Side-chain swaps in a nanobody against a RelE/StbE toxin

The target is a bacterial type II toxin-antitoxin system mRNA interferase toxin of the RelE/StbE family.

Target sequence: MARYTLDIKPSARKELERLSDKLLANLVSRIDGLVVSPRPSACKKLRGYKDLWRIRFGDHRIVYIIDDDHKTVSVTRIAHRRDVYEQ

Starting nanobody, numbered sequentially along the chain: EVQLLESGGGEVQPGGSLRLSCAASGFTFSDYIMSWYRQAPGKQREWVSTILRSGLTFYAESVKGRFTISRDNAKNTLYLQMSSLRAEDTAVYYCAKARGSDTDFLTESEYDYWGQGTLVTVKP

This is the structural model for those sequences.
Amino acid sequence: MARYTLDIKPSARKELERLSDKLLANLVSRIDGLVVSPRPSACKKLRGYKDLWRIRFGDHRIVYIIDDDHKTVSVTRIAHRRDVYEQ
Amino acid sequence: EVQLLESGGGEVQPGGSLRLSCAASGFTFSDYIMSWYRQAPGKQREWVSTILRSGLTFYAESVKGRFTISRDNAKNTLYLQMSSLRAEDTAVYYCAKARGSDTDFLTESEYDYWGQGTLVTVKP
């Protein structure tokens, strides 16, 4: 399996910095797993957007873009589920 | 089977530097989160630093800016570069392998294999 590179965008980094240490560790571990498996069984493609995906953990969602041509996963948001709109 | 062999410990003056290495075998090194822990005499083992499969790094507050974790996946080796060492850094340092991909890397029980440790002594 080809390994992806990970890019956590500044907005997502800022959102991660607000989390408790335990929640941060769990979410970052899930993000890290995307470099091996960018479409885990829990992922969902967001309608109306090219290559925009999300995975859930608790009340949070990791929103990311997959670029298969360049083997890159770009994390764009870490949001509470009620704050994630139709992106 | 899985083996983690630490090296590079020794005695150093305050303000000095050491580089620890952890040679890994028996598993696909690049697939796992790796951490350094340390245990001073009479104290609980404490987390020092973690490096993720993606290369992202995290540090305990007490070592930020002084320690640098790194990994060389081609050599199956984990490193800890320690600088500006202080007496309170004296401890046995352990290399640890996380059990899976969805690991809470701050939780010690998520690490299933540990090395025997290497002693770092910072002179008073």

All structures and binding changes here come from computer prediction, not from laboratory measurement.

With the starting nanobody as the reference, what does L52F/L106F do?

Prediction: Predicted binding is greatly improved, and this mutant becomes the reference. In CDR2, Phe52 lies against target Val28 and Asp32, as the leucine did. In CDR3, Phe106 keeps target Asp21 but loses Ala25. Elsewhere, binder Thr57 gains a backbone hydrogen bond to target Arg13, while binder Ser54 and Phe58 add packing against target Asp32 and Leu24, respectively. The larger rings may seat CDR2 more snugly, but neither swap can be credited alone.

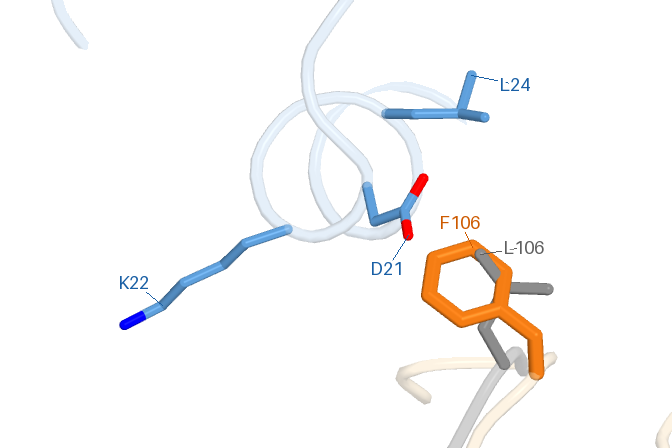
L106F near target Asp21, Lys22 and Leu24, with the old binder laid onto the new pose, the old side chain gray, the new one orange and target residues blue. Dashes in these pictures mark polar contacts in a single prediction; the text follows the consensus of the predictions, so the two can differ.

How does the CDR2 pair S54N/T57Y fare?

Prediction: The pair is predicted to be very harmful. In the reference, Ser54 hydrogen-bonds to target Asp32 and nestles against Leu6 and Val35, while binder Thr57 has its backbone bond to target Arg13. The mutant cannot be placed reliably on the target. Crowding by either larger side chain is a plausible cause.

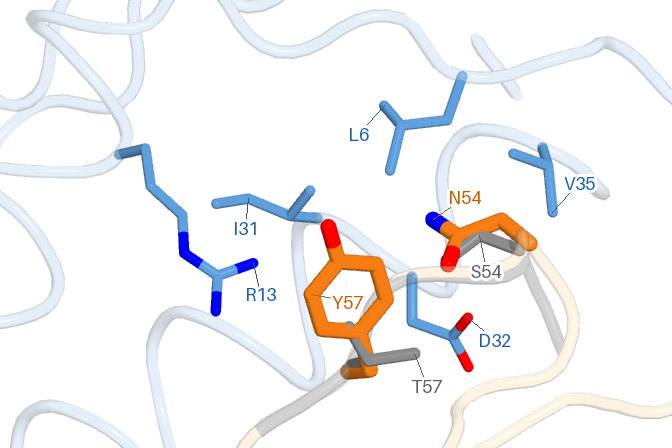
S54N/T57Y laid onto the reference pose, with target Leu6, Arg13, Ile31, Asp32 and Val35.

What happens with R53N?

Prediction: Predicted binding is sharply reduced. Binder Arg53 engages target Asp32 through a salt bridge, packing and a backbone hydrogen bond, whereas the mutant has no dependable bound arrangement. Asparagine is shorter and neutral, which suggests that arginine's reach and positive charge matter beside this acidic residue.

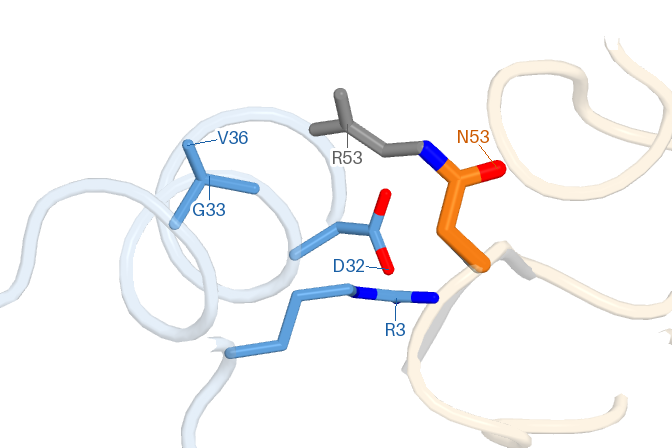
R53N with target Arg3, Asp32, Gly33 and Val36.

What is the effect of T103I in CDR3?

Prediction: This swap is predicted to be beneficial and joins the reference. Binder Thr103 makes a backbone hydrogen bond to target Ser29, while Ile103 only grazes target Ala25 and Ser29. Isoleucine keeps threonine's branched shape and is more hydrophobic, but the contacts do not explain the gain.

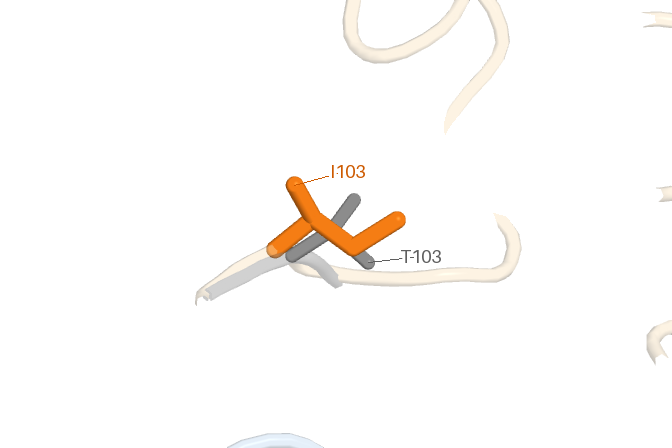
T103I, with no target residue near enough to draw.

How does F52L/F106R compare with the reference?

Prediction: It is predicted to be strongly deleterious. In the current reference, Phe52 rests on target Val28 and Asp32, and binder Phe106 on target Asp21 and Ala25. With both rings gone, no convincing complex emerges. Arginine might seem a natural partner for target Asp21, yet any attraction appears insufficient here. Either swap could be responsible.

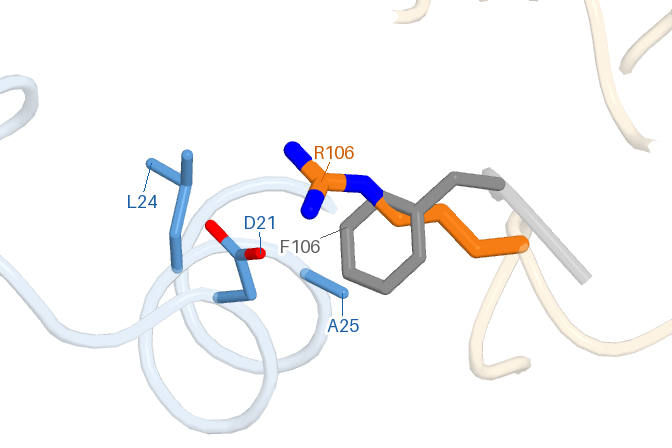
F106R with target Asp21, Leu24 and Ala25.

What follows from R53Q/F106N?

Prediction: Predicted binding is greatly reduced, and the nanobody's position becomes uncertain. Glutamine cannot reproduce the salt bridge from binder Arg53 to target Asp32, and asparagine offers less surface than phenylalanine to target Asp21 and Ala25. The result agrees with R53N, although the two swaps cannot be separated.

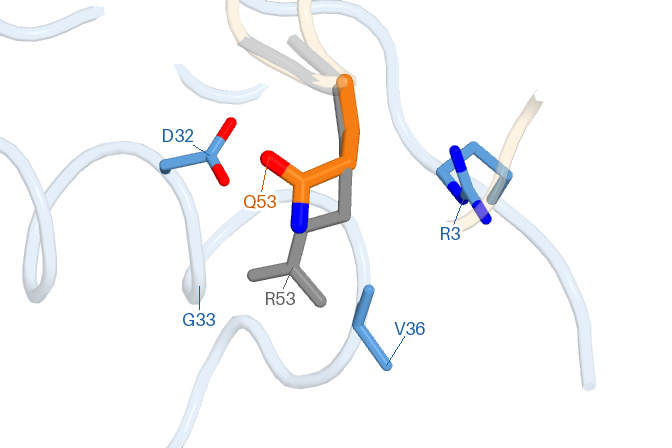
R53Q laid onto the reference pose, with target Arg3, Asp32, Gly33 and Val36.

What does E108P do in CDR3?

Prediction: The swap is predicted to be neutral and is not kept. Neither Glu108 nor Pro108 makes lasting contact with the target, though binder Phe106 loses its packing against target Ala25. This part of the loop apparently tolerates both a lost charge and a stiffer backbone.

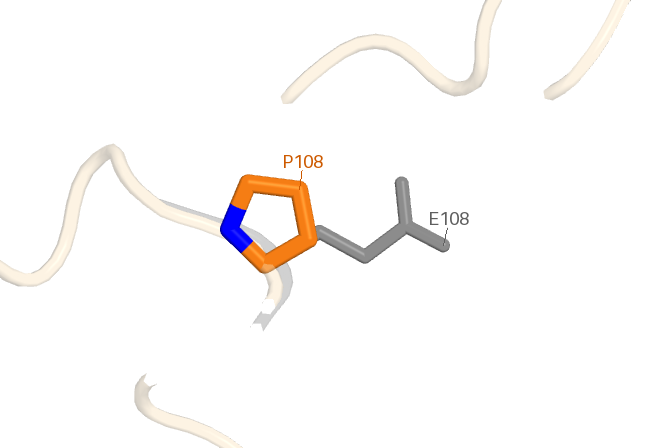
E108P, with no target residue near enough to draw.

How does the nanobody respond to F105L?

Prediction: Predicted binding is much reduced. Binder Phe105 covers Leu24 and Ala25 on a target helix, while Leu105 finds no stable contact. Binder Thr57 and Phe58 also lose target Arg13, although binder Leu56 picks up target Val28. Hydrophobicity alone seems insufficient, and the ring's size may help hold the whole binder in position.

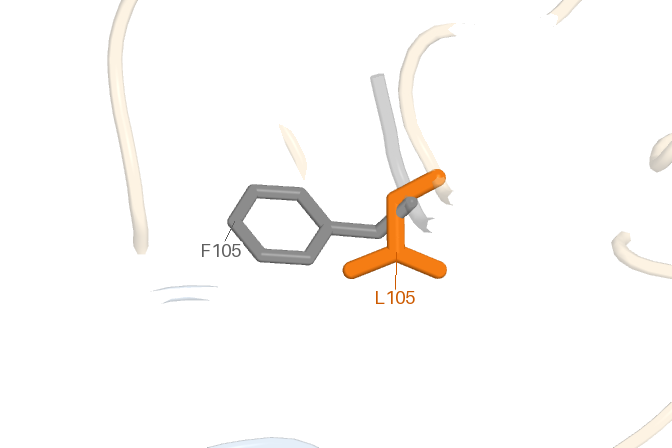
F105L, with the old binder laid onto the new pose.

What comes of S54I?

Prediction: This swap is predicted to be very harmful. Binder Ser54 fits against target Leu6, Asp32 and Val35, but the isoleucine mutant yields no trustworthy binding geometry. Despite the hydrophobic neighbours, the site probably needs a small side chain, a hydroxyl to bond with target Asp32, or both.

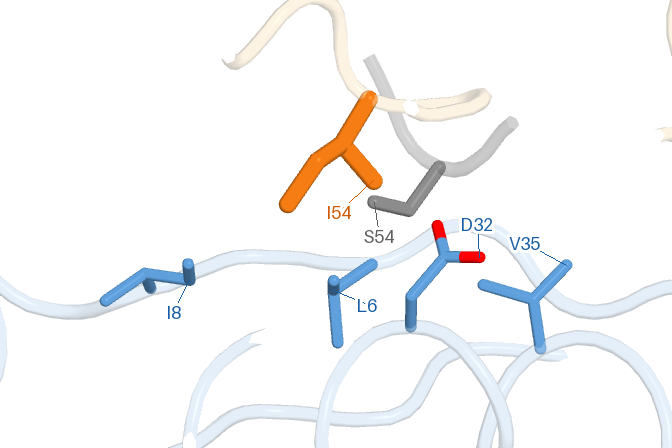
S54I with target Leu6, Ile8, Asp32 and Val35.

What is the outcome of F58L in CDR2?

Prediction: Predicted binding is strongly reduced. Binder Phe58 spans target Arg13, Leu24 and Val28, while Leu58 reaches only the last two. The backbone bond from binder Thr57 to target Arg13 also disappears, and a new contact between binder Leu56 and target Val28 does not compensate. Aromatic faces pair well with arginine, so the ring may steady Arg13 for that bond.

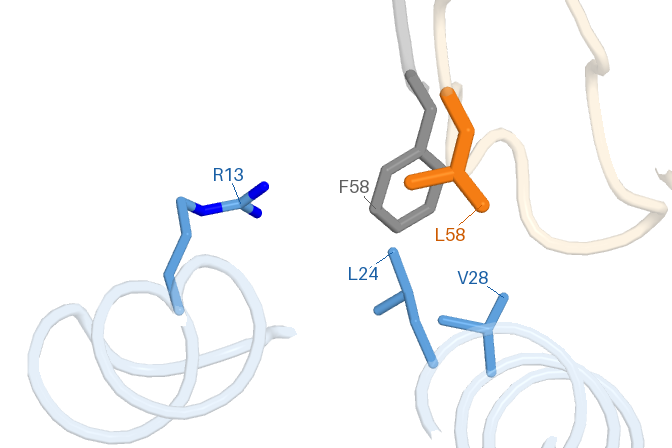
F58L with target Arg13, Leu24 and Val28.

How does S101Y in CDR3 fare?

Prediction: Predicted binding is essentially unchanged, so the reference keeps Ser101. The serine only brushes target Ser29, whereas Tyr101 makes a backbone hydrogen bond to it. A salt bridge also appears between binder Lys64 and target Glu17. Extra contacts in a model evidently need not make a better design.

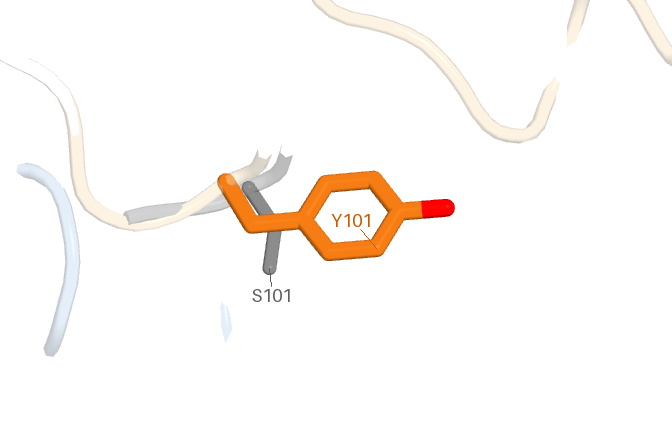
S101Y, with no target residue near enough to draw.

What happens with F106Y?

Prediction: The swap is predicted to be harmless, but brings no gain and is not carried forward. Binder Tyr106 still leans on target Asp21, though it lacks phenylalanine's contact with target Ala25. Keeping the aromatic ring probably preserves most of what this position contributes.

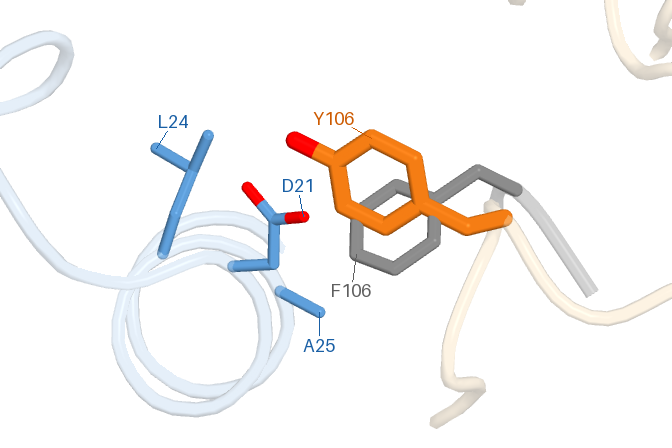
F106Y with target Asp21, Leu24 and Ala25.

What does D31Y/D104Q do?

Prediction: Together these swaps are predicted to be highly deleterious. In CDR1, Asp31 forms a salt bridge with target Arg3, while Tyr31 instead touches target Met1. In CDR3, Asp104 pairs with target Lys22, while Gln104 lies against target Asn26. Binder Phe105 shifts from target Leu24 and Ala25 to Lys22, binder Phe106 loses target Asp21, and binder Phe52 adds target Ser29. The disturbed aromatic packing may explain the loss, but either swap could cause it.

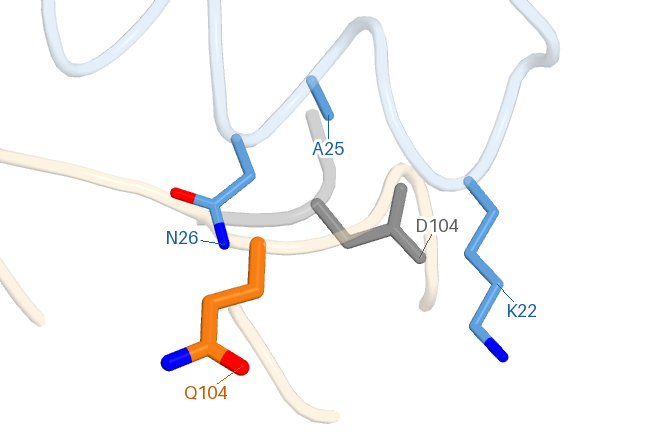
D104Q with target Lys22, Ala25 and Asn26.

And what does D104N/E108P do?

Prediction: Predicted binding is improved, and both swaps enter the reference. Binder Asn104 gives up the aspartate's salt bridge to target Lys22 and settles against Ala25. Binder Phe106 moves from target Ala25 to Leu24, and binder position 108 still has no lasting contact. Since E108P alone is predicted to be neutral, D104N is the likelier source of the gain, perhaps with help from the proline. A short neutral amide may fit against this helix better than a charge.

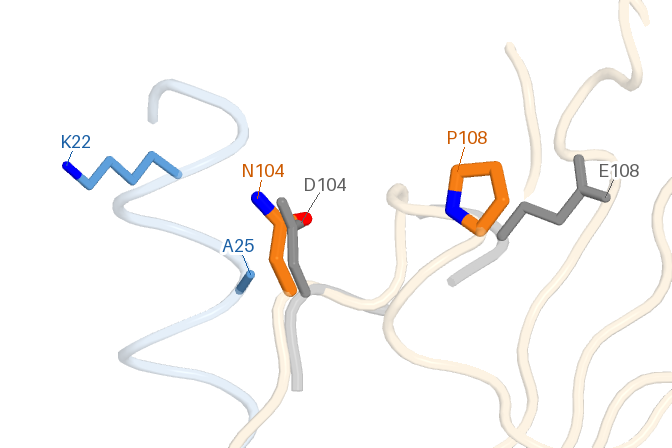
D104N/E108P with target Lys22 and Ala25.

What is the effect of S30A/S54R?

Prediction: Predicted binding is severely reduced, and no reliable complex is found. In the reference, Ser30 bonds to target Arg3 through the backbone, which alanine could in principle also do. Suspicion falls more on the bulky arginine replacing binder Ser54 beside target Leu6, Asp32 and Val35, because every mutant with a larger residue there fares badly.

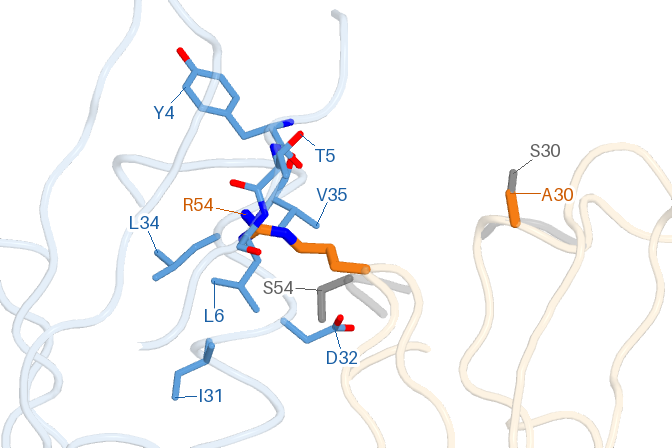
S30A/S54R laid onto the reference pose, with target residues including Leu6, Ile31, Asp32 and Val35.

How does S30T/F106P compare with the reference?

Prediction: This mutant is predicted to be very harmful. Binder Thr30 retains serine's backbone bond to target Arg3, but binder Pro106 loses the ring's packing against target Asp21 and Leu24. Binder Phe58 also parts from target Arg13, and binder Phe105 from target Leu24. Proline is the likelier cause, since it removes an aromatic surface and restricts the loop's backbone.

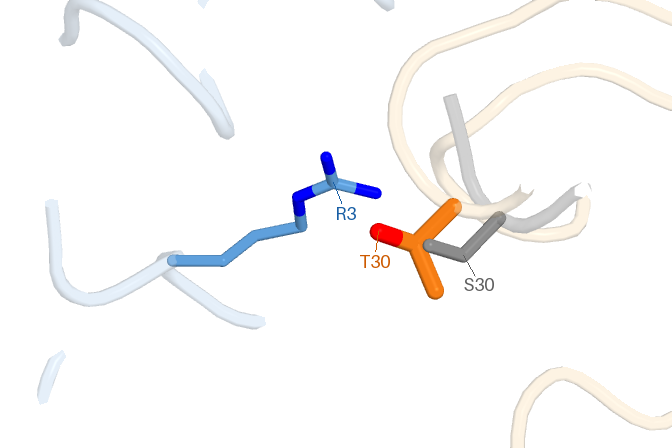
S30T with target Arg3.

The best design overall carries L52F/T103I/D104N/L106F/E108P. Its predicted binding is greatly improved over the start, and its interface is modelled with confidence.

Final sequence: EVQLLESGGGEVQPGGSLRLSCAASGFTFSDYIMSWYRQAPGKQREWVSTIFRSGLTFYAESVKGRFTISRDNAKNTLYLQMSSLRAEDTAVYYCAKARGSDINFFTPSEYDYWGQGTLVTVKP

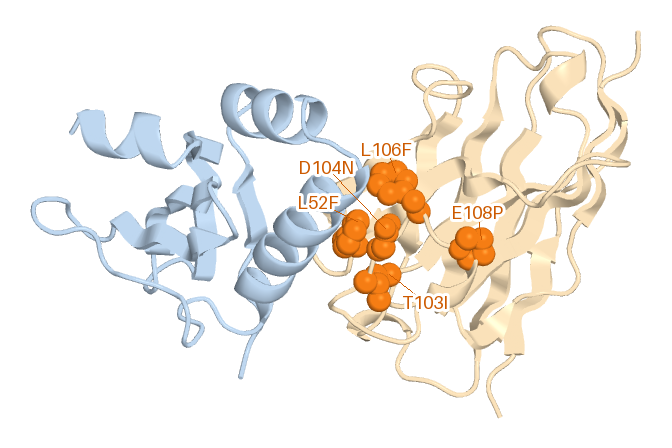
The whole final complex, with the target pale blue, the binder pale orange and side chains that differ from the start as orange spheres.

The predictions favor a binder that combines a polar grip on target Asp32 with aromatic packing along the helical surface around target Leu24, Ala25 and Val28. The grip comes from CDR2, with a long, positive Arg53 and a small, hydrogen-bonding Ser54. The packing comes from binder Phe52, Phe58, Phe105 and Phe106. The case for a ring is clearest at 58 and 105, where leucine alone is predicted to be very harmful. The rings at 52 and 106 are supported as a pair, and tyrosine is tolerated at 106.

Around this core, the predictions favor binder Ile103 and Asn104, the latter tested only alongside Pro108. Binder Asp31 and Asp102 supply negative charges opposite target Arg3 and Arg30, though neither is tested on its own, and binder positions 101 and 108 show some freedom. The changes to avoid in the binder are enlarging Ser54, neutralizing Arg53, replacing the interface rings with nonaromatic side chains, and combining Tyr31 with Gln104.